# Designing a minibinder against a DUF3303 family protein

The target is a DUF3303 family protein from a Thorarchaeota archaeon.

Target sequence: MKFIVSFDGGDIETAKKKIEDFNKMFEKAVQAGLPSGKSFSPLYVYANIQGGFQLFEAENAETLAAMAIFYEDSDFTFIPILEMSEAFELKEKIDKASKS

Starting binder: SLELIEIGKRVGRHLVRAVRKEAPGLSRAETLLDAAATLRRLQEAIDAGDDGDDADAGLPEDLRLARKDVKKLPKRVIETVFAFADANRAAMQ

Backbone model:
Amino acid sequence: MKFIVSFDGGDIETAKKKIEDFNKMFEKAVQAGLPSGKSFSPLYVYANIQGGFQLFEAENAETLAAMAIFYEDSDFTFIPILEMSEAFELKEKIDKASKS
Amino acid sequence: SLELIEIGKRVGRHLVRAVRKEAPGLSRAETLLDAAATLRRLQEAIDAGDDGDDADAGLPEDLRLARKDVKKLPKRVIETVFAFADANRAAMQ
């Protein structure tokens, strides 16, 4: 599953450390033979330097929920996203269901 | 789903609050590890059937609320938290 992992506020150095720690904890999951996750984008900072985001892929929502339990940080927001091809597949399913 | 992630965020928040009330001098790393240890004890009590109304009477409010939400989570999620804590303990020392 793909997500935007966003943060709001704070200084850029603190935000960078929090994202790096978040990503490192999934690296530890791989070492333990657990479901993992990985960033698939650069870390972006908004031009006003008041927040930013990365694109992140986790194996499933359960893995991300476990990280949210362990790495408690109320500054992170998770927004599920689809690739455009996945969105068209979903739209096709909905269009077919509505023909009945 | 987003609901599962939101339940997880609430559990983590309650556990950290409970640890900070008992041991306010811990570092953030120590607090997170102690919160995971607290979750392990909470799950062990749930597994042993020690989770009824009488069990609630002896818990701080944060732990009571955390236990309620922990029961909503797949056991696989809880086991993954323990593994995260175990994997990160050495790096924090």

All structures and binding effects described here come from computation, not from experiment.

## 1. What do p.Gly12Ala, p.Ala36Glu and p.Phe84Leu do to the starting binder?

Predicted affinity falls sharply, so the starting design remains the incumbent, the best so far. Its Phe84, on helix 4, rests against target Ala29, Ala66, Met67 and Phe70, a nonpolar patch that leucine may fill less well. The variant cannot be placed reliably on the target, leaving the cause uncertain.

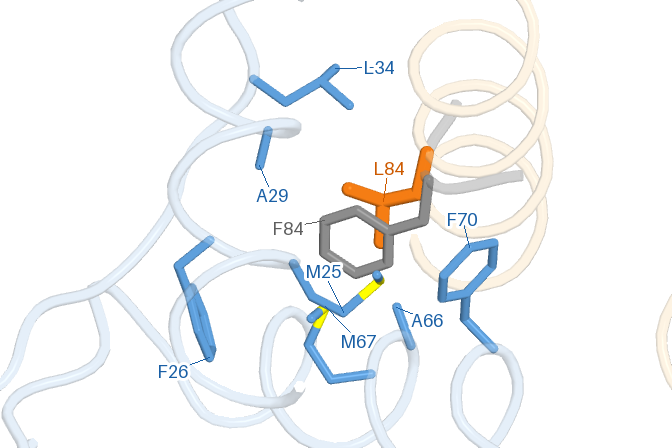
The p.Phe84Leu site, with the old side chain gray, the new one orange and target residues, including Met67 and Phe70, blue. Throughout, dashed lines are the polar contacts of just the one model drawn; the discussion ignores those that don't recur across predictions.

## 2. How does p.Phe84Leu fare alongside p.Leu33Ile and p.Arg76Ser?

This variant is predicted to bind far more weakly. Binder Ser76 cannot keep arginine's salt bridge to target Glu62, Leu84 trades target Ala66 for Leu34, and Ile33 loses a faint touch on target Phe70. Both the missing charge and the missing ring plausibly contribute.

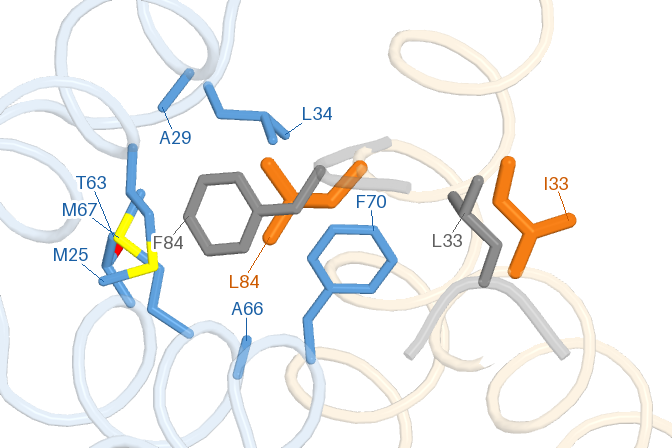
Mutations p.Phe84Leu and p.Leu33Ile, with target Leu34, Ala66 and Phe70.

## 3. What follows from p.Ile5Asp, p.Val81Phe and p.Ala91Glu?

They are predicted to destabilize the complex severely, and no dependable arrangement emerges. Aspartate puts a charge where binder Ile5 met the nonpolar target residues Phe3 and Leu64. Phenylalanine may also overfill the space binder Val81 occupied against target Ala66, Ile69 and Phe70.

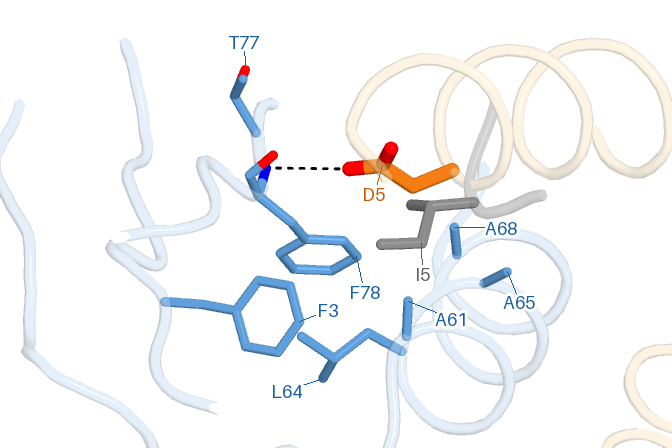
Mutation p.Ile5Asp near target Phe3, Leu64 and Phe78.

## 4. What happens with p.Lys68Arg, p.Leu73Val and p.Asn88His?

Predicted affinity rises, and the variant becomes the incumbent. On binder helix 4, His88 keeps asparagine's contacts with target Met25 and Phe70 and makes a hydrogen bond to target Lys28. A ring that can both pack and accept a hydrogen bond seems suited to this spot. Binder residue 68 has no lasting target contact and residue 73 still only grazes target Ile69, so histidine is the likeliest contributor, though it is not tested alone.

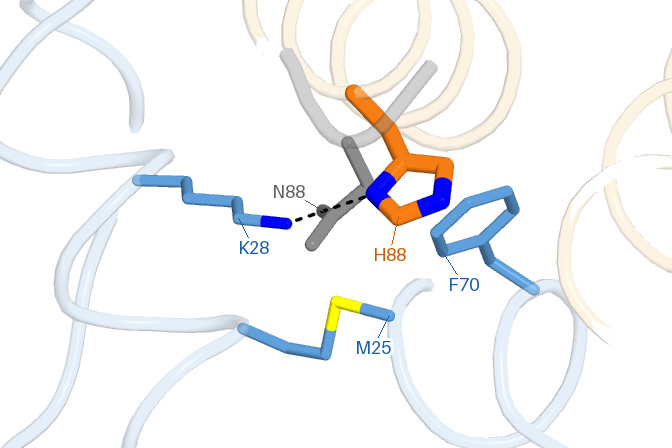
Mutation p.Asn88His beside target Met25, Lys28 and Phe70.

## 5. How do p.Arg28Glu, p.Thr80Ile and p.Val81Leu compare with the incumbent?

They underperform badly in silico, with no trustworthy model of the complex. Binder Arg28 lay against target Tyr71, next to an acidic loop that could repel glutamate. Larger side chains at binder positions 80 and 81 might also crowd target Ala66.

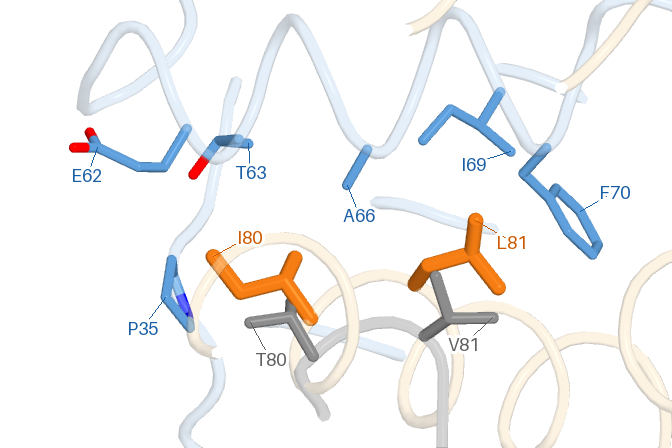
Mutations p.Val81Leu and p.Thr80Ile, with target Ala66, Ile69 and Phe70.

## 6. What is the effect of p.Leu2Tyr, p.Lys9Met and p.Phe84Val?

The set is predicted to weaken binding greatly. Binder Val84 still meets target Met67 and Phe70 but no longer reaches Ala29, Leu34 or Ala66. Binder Met9 lacks lysine's hydrogen bond to the backbone of target Phe76. New contacts from binder Tyr2 to target Met1 and Phe3 apparently do not compensate.

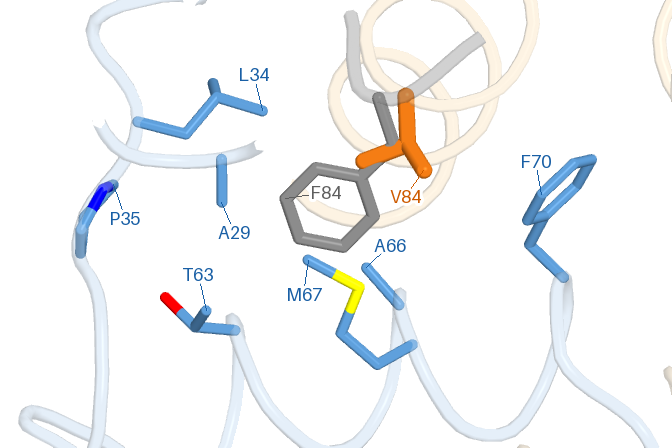
Mutation p.Phe84Val among target Ala29, Leu34, Met67 and Phe70.

## 7. Where do p.Ile5Met, p.Arg13Gln and p.Val81Ala lead?

Predicted affinity falls. The shorter binder Ala81 loses target Phe70, while binder Met5 gives up target Ala61 and Phe78. This thinner nonpolar packing probably outweighs the closer contact of binder Gln13 with target Glu72.

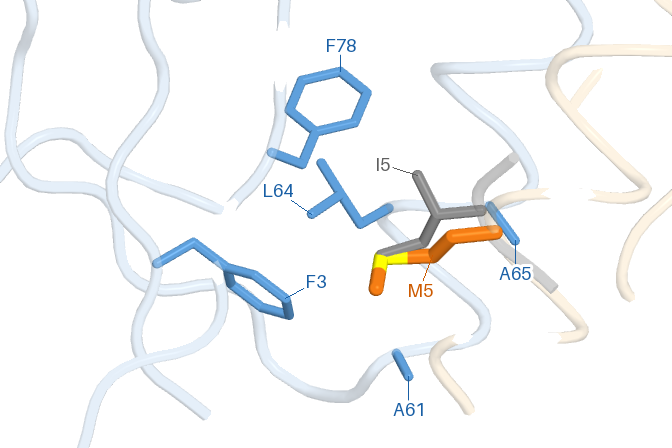
Mutation p.Ile5Met, with target Phe3, Ala61, Leu64 and Phe78.

## 8. What comes of p.Leu32Gln, p.Asp50Ala and p.Val73Leu?

This variant is predicted to bind more tightly and takes over as incumbent. On binder helix 2, Leu32 leaned on target Tyr71; Gln32 instead lies against target Phe70 and hydrogen-bonds to its backbone, which leucine's side chain cannot do. Binder Arg28 also gains a salt bridge to target Asp75, although binder Ile5 loses some packing.

The new polar contacts may explain the gain, but the mutations are not separated. Binder residue 50 has no stable target contact, and residue 73 returns to its original leucine.

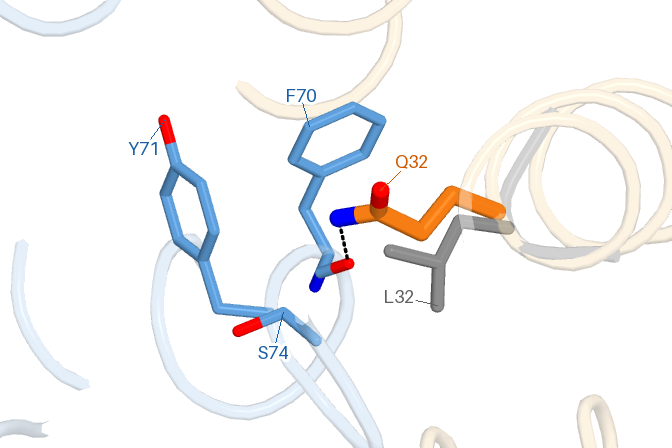
Mutation p.Leu32Gln near target Phe70 and Tyr71, with the old binder overlaid on the new pose.

## 9. How does the binder respond to p.Leu4Phe, p.Gly12Gln and p.Arg20Lys?

It is predicted to bind much more weakly. Binder Gln12 presses on target Ile69 and Glu72, which glycine only brushed. Binder Phe4 loses leucine's packing against target Ala61 and Glu62, and the salt bridge from binder position 20 moves from target Asp73 to Glu72. Binder Gln32 loses its hydrogen bond too, suggesting that added bulk on helix 1 shifts the fit.

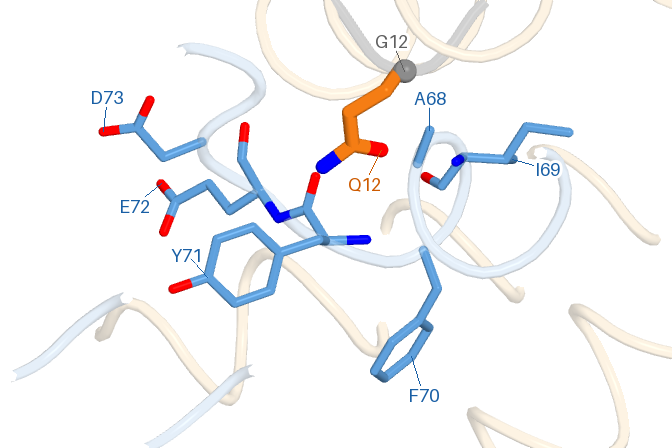
Mutation p.Gly12Gln near target Ile69 and Glu72, with the old binder overlaid on the new pose.

## 10. What do p.Gln32Arg, p.Phe84Val and p.Ala87Leu change?

Predicted affinity falls steeply. Binder Phe84 by now spans target Met25, Phe26, Ala66, Met67, Phe70 and Tyr71, and valine retains only Met67 and Phe70. Binder Arg32 forfeits the backbone hydrogen bond to target Phe70, and binder Leu87 loses target Met25. Any of these losses could matter.

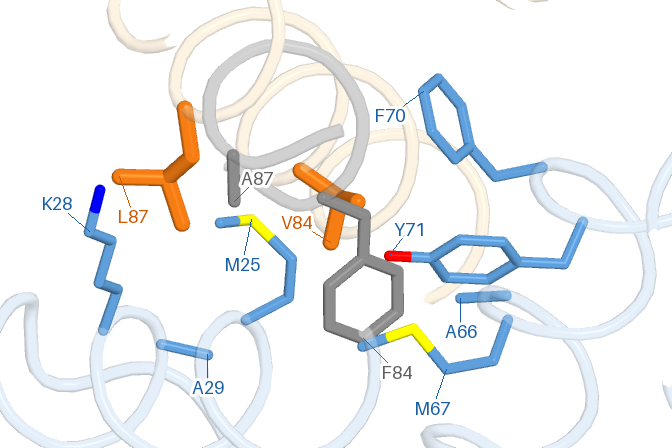
Mutations p.Phe84Val and p.Ala87Leu, with target Met25, Lys28 and Phe70.

## 11. What about p.Leu4Val, p.Lys9Gln and p.Ala83Arg?

The variant underperforms the incumbent in silico. Binder Gln9 gains hydrogen bonds to the target backbone at Ser74 and Phe76, Arg83 settles against target Leu34, and Val4 exchanges target Glu62 for Ala65. The cost may lie elsewhere: binder Arg20 and Arg28 lose their salt bridges to target Asp73 and Asp75, and binder Gln32 loses its hydrogen bond.

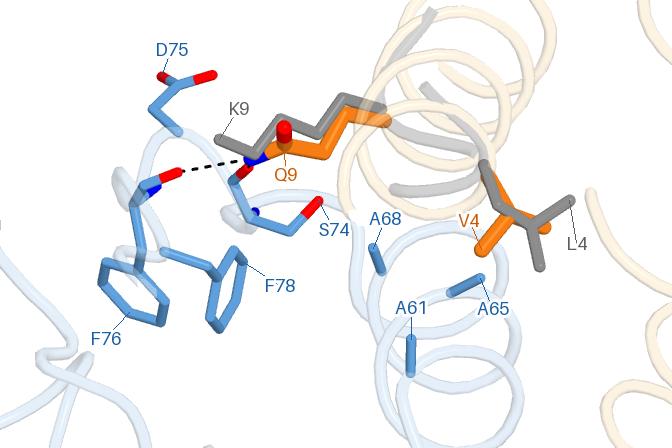
Mutations p.Leu4Val and p.Lys9Gln near target Ala61, Ser74 and Phe76, with the old binder overlaid on the new pose.

## 12. How do p.Gly8Leu, p.Val77Thr and p.Ala87Val affect the complex?

They are predicted to destabilize it greatly, and the binder's position becomes uncertain. Binder Gly8 sat near target Ala65, Ala68 and Ile69, possibly with no room for leucine. Threonine adds polarity where binder Val77 met target Glu62, Ala65 and Ala66, while binder Val87 adds bulk by target Met25 and Lys28.

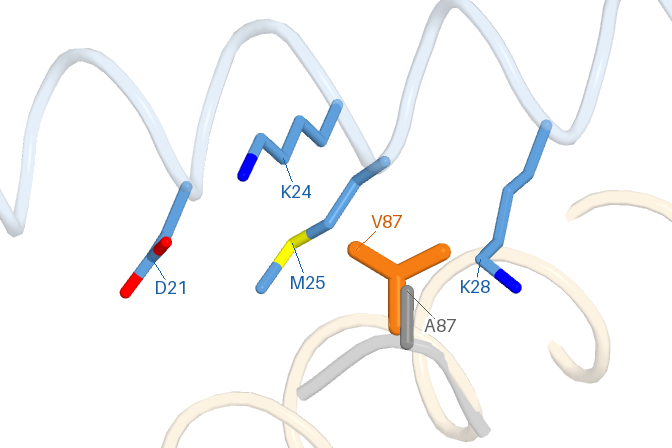
Mutation p.Ala87Val near target Met25 and Lys28, with the variant overlaid on the earlier design's pose.

## 13. What results from p.Gly8Met, p.Val11Ala and p.Ala91Leu?

Predicted affinity falls a long way, again without a reliable structure. Methionine may crowd the target at binder position 8, and alanine may not reach target Ile69 as binder Val11 did. Binder Leu91 enlarges a residue that lay against target Asp21.

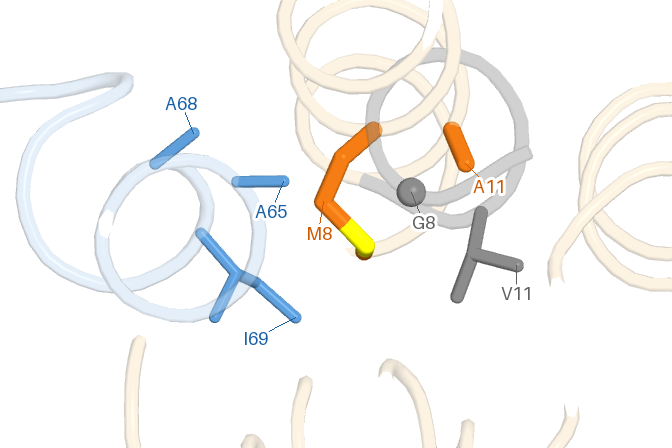
Mutations p.Gly8Met and p.Val11Ala, with target Ala65, Ala68 and Ile69.

## 14. How do p.Val11Ile, p.Glu79Asp and p.Phe84Tyr perform?

Predicted affinity is about unchanged, and the incumbent stays. Binder Tyr84 covers much of the same nonpolar patch and adds a hydrogen bond to the backbone of target Pro35, suggesting that another aromatic ring is tolerated. Binder Ile11 keeps target Ile69, but Asp79 loses target Leu34. The packing of binder Leu4 and the salt bridge of binder Arg20 also go, perhaps offsetting the gains.

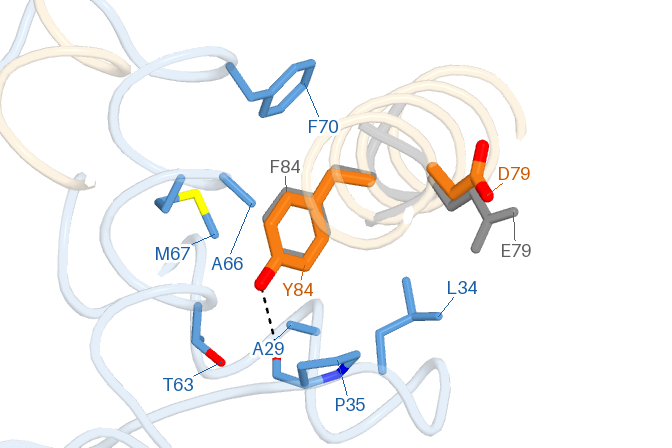
Mutations p.Phe84Tyr and p.Glu79Asp near target Leu34, Pro35 and Phe70, with the old binder overlaid on the new pose.

## 15. What happens with p.Arg13His, p.Arg20Glu and p.His88Leu?

Together they are predicted to weaken binding substantially. Reversing the charge at binder position 20 removes the salt bridge to target Asp73 and may repel that acidic loop. Binder Leu88 still contacts target Met25 and Phe70, and His13 only skims target Glu72, as arginine did, so their contacts explain little.

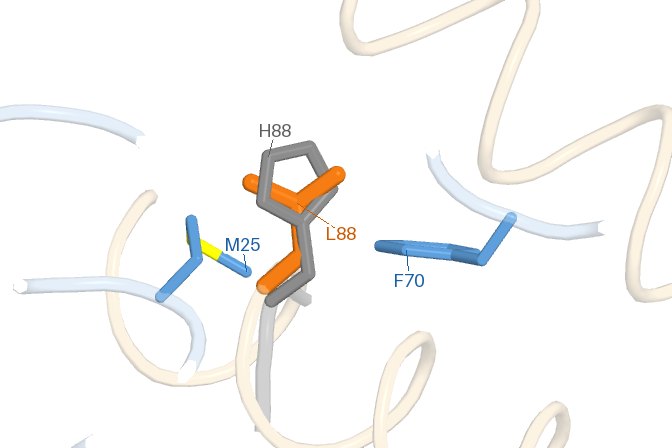
Mutation p.His88Leu near target Met25 and Phe70, with the old binder overlaid on the new pose.

## 16. What is the effect of p.Val11Ile, p.Arg76Phe and p.Val77Ala?

The variant underperforms by a wide margin in silico. Binder Phe76 touches target Pro35 and Glu62 but cannot form arginine's salt bridge, and binder Ala77 no longer reaches target Ala65 or Ala66. Binder Ile11 keeps target Ile69 and appeared tolerated in round 14, so the helix 4 mutations are the likelier cause.

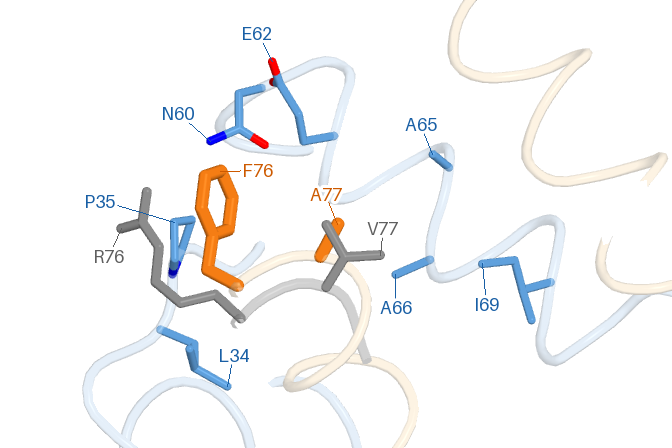
Mutations p.Arg76Phe and p.Val77Ala, with target Pro35, Glu62, Ala65 and Ala66.

## Which design comes out best?

The round 8 design is predicted to bind far more tightly than the start. It carries p.Leu32Gln, p.Asp50Ala, p.Lys68Arg and p.Asn88His.

Final binder: SLELIEIGKRVGRHLVRAVRKEAPGLSRAETQLDAAATLRRLQEAIDAGADGDDADAGLPEDLRLARRDVKKLPKRVIETVFAFADAHRAAMQ

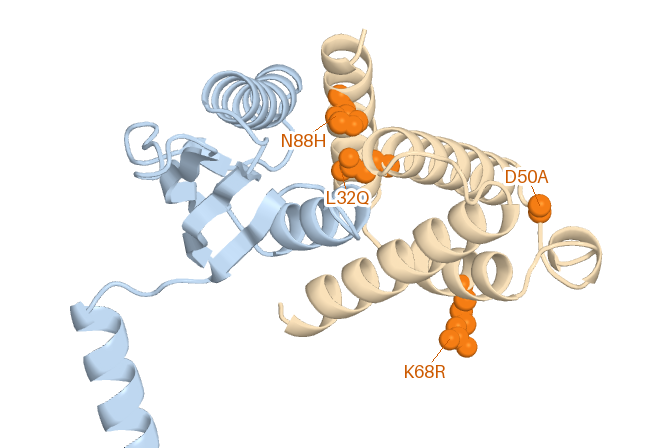
The final complex, with the target pale blue, the binder pale orange and side chains that differ from the start as orange spheres.

## What does this target want from a binder?

Every round combines mutations, so preferences at single positions are inferences. The predictions favor a binder whose helix 4 fits closely over the nonpolar surface around target Ala66, Met67 and Phe70. That means an aromatic ring at binder position 84, valines at 77 and 81, a small residue at 87 and histidine at 88.

Around this core, they favor binder Gln32 for hydrogen bonding to the target backbone, and binder arginines at 20, 28 and 76 facing target Asp73, Asp75 and Glu62. On binder helix 1, they favor nonpolar side chains at 4, 5 and 11, with glycine at 8 and 12.

They disfavor enlarging those glycines, replacing the ring at 84 with leucine or valine, removing or reversing the arginines' charges, and gaining new contacts at the expense of the existing fit.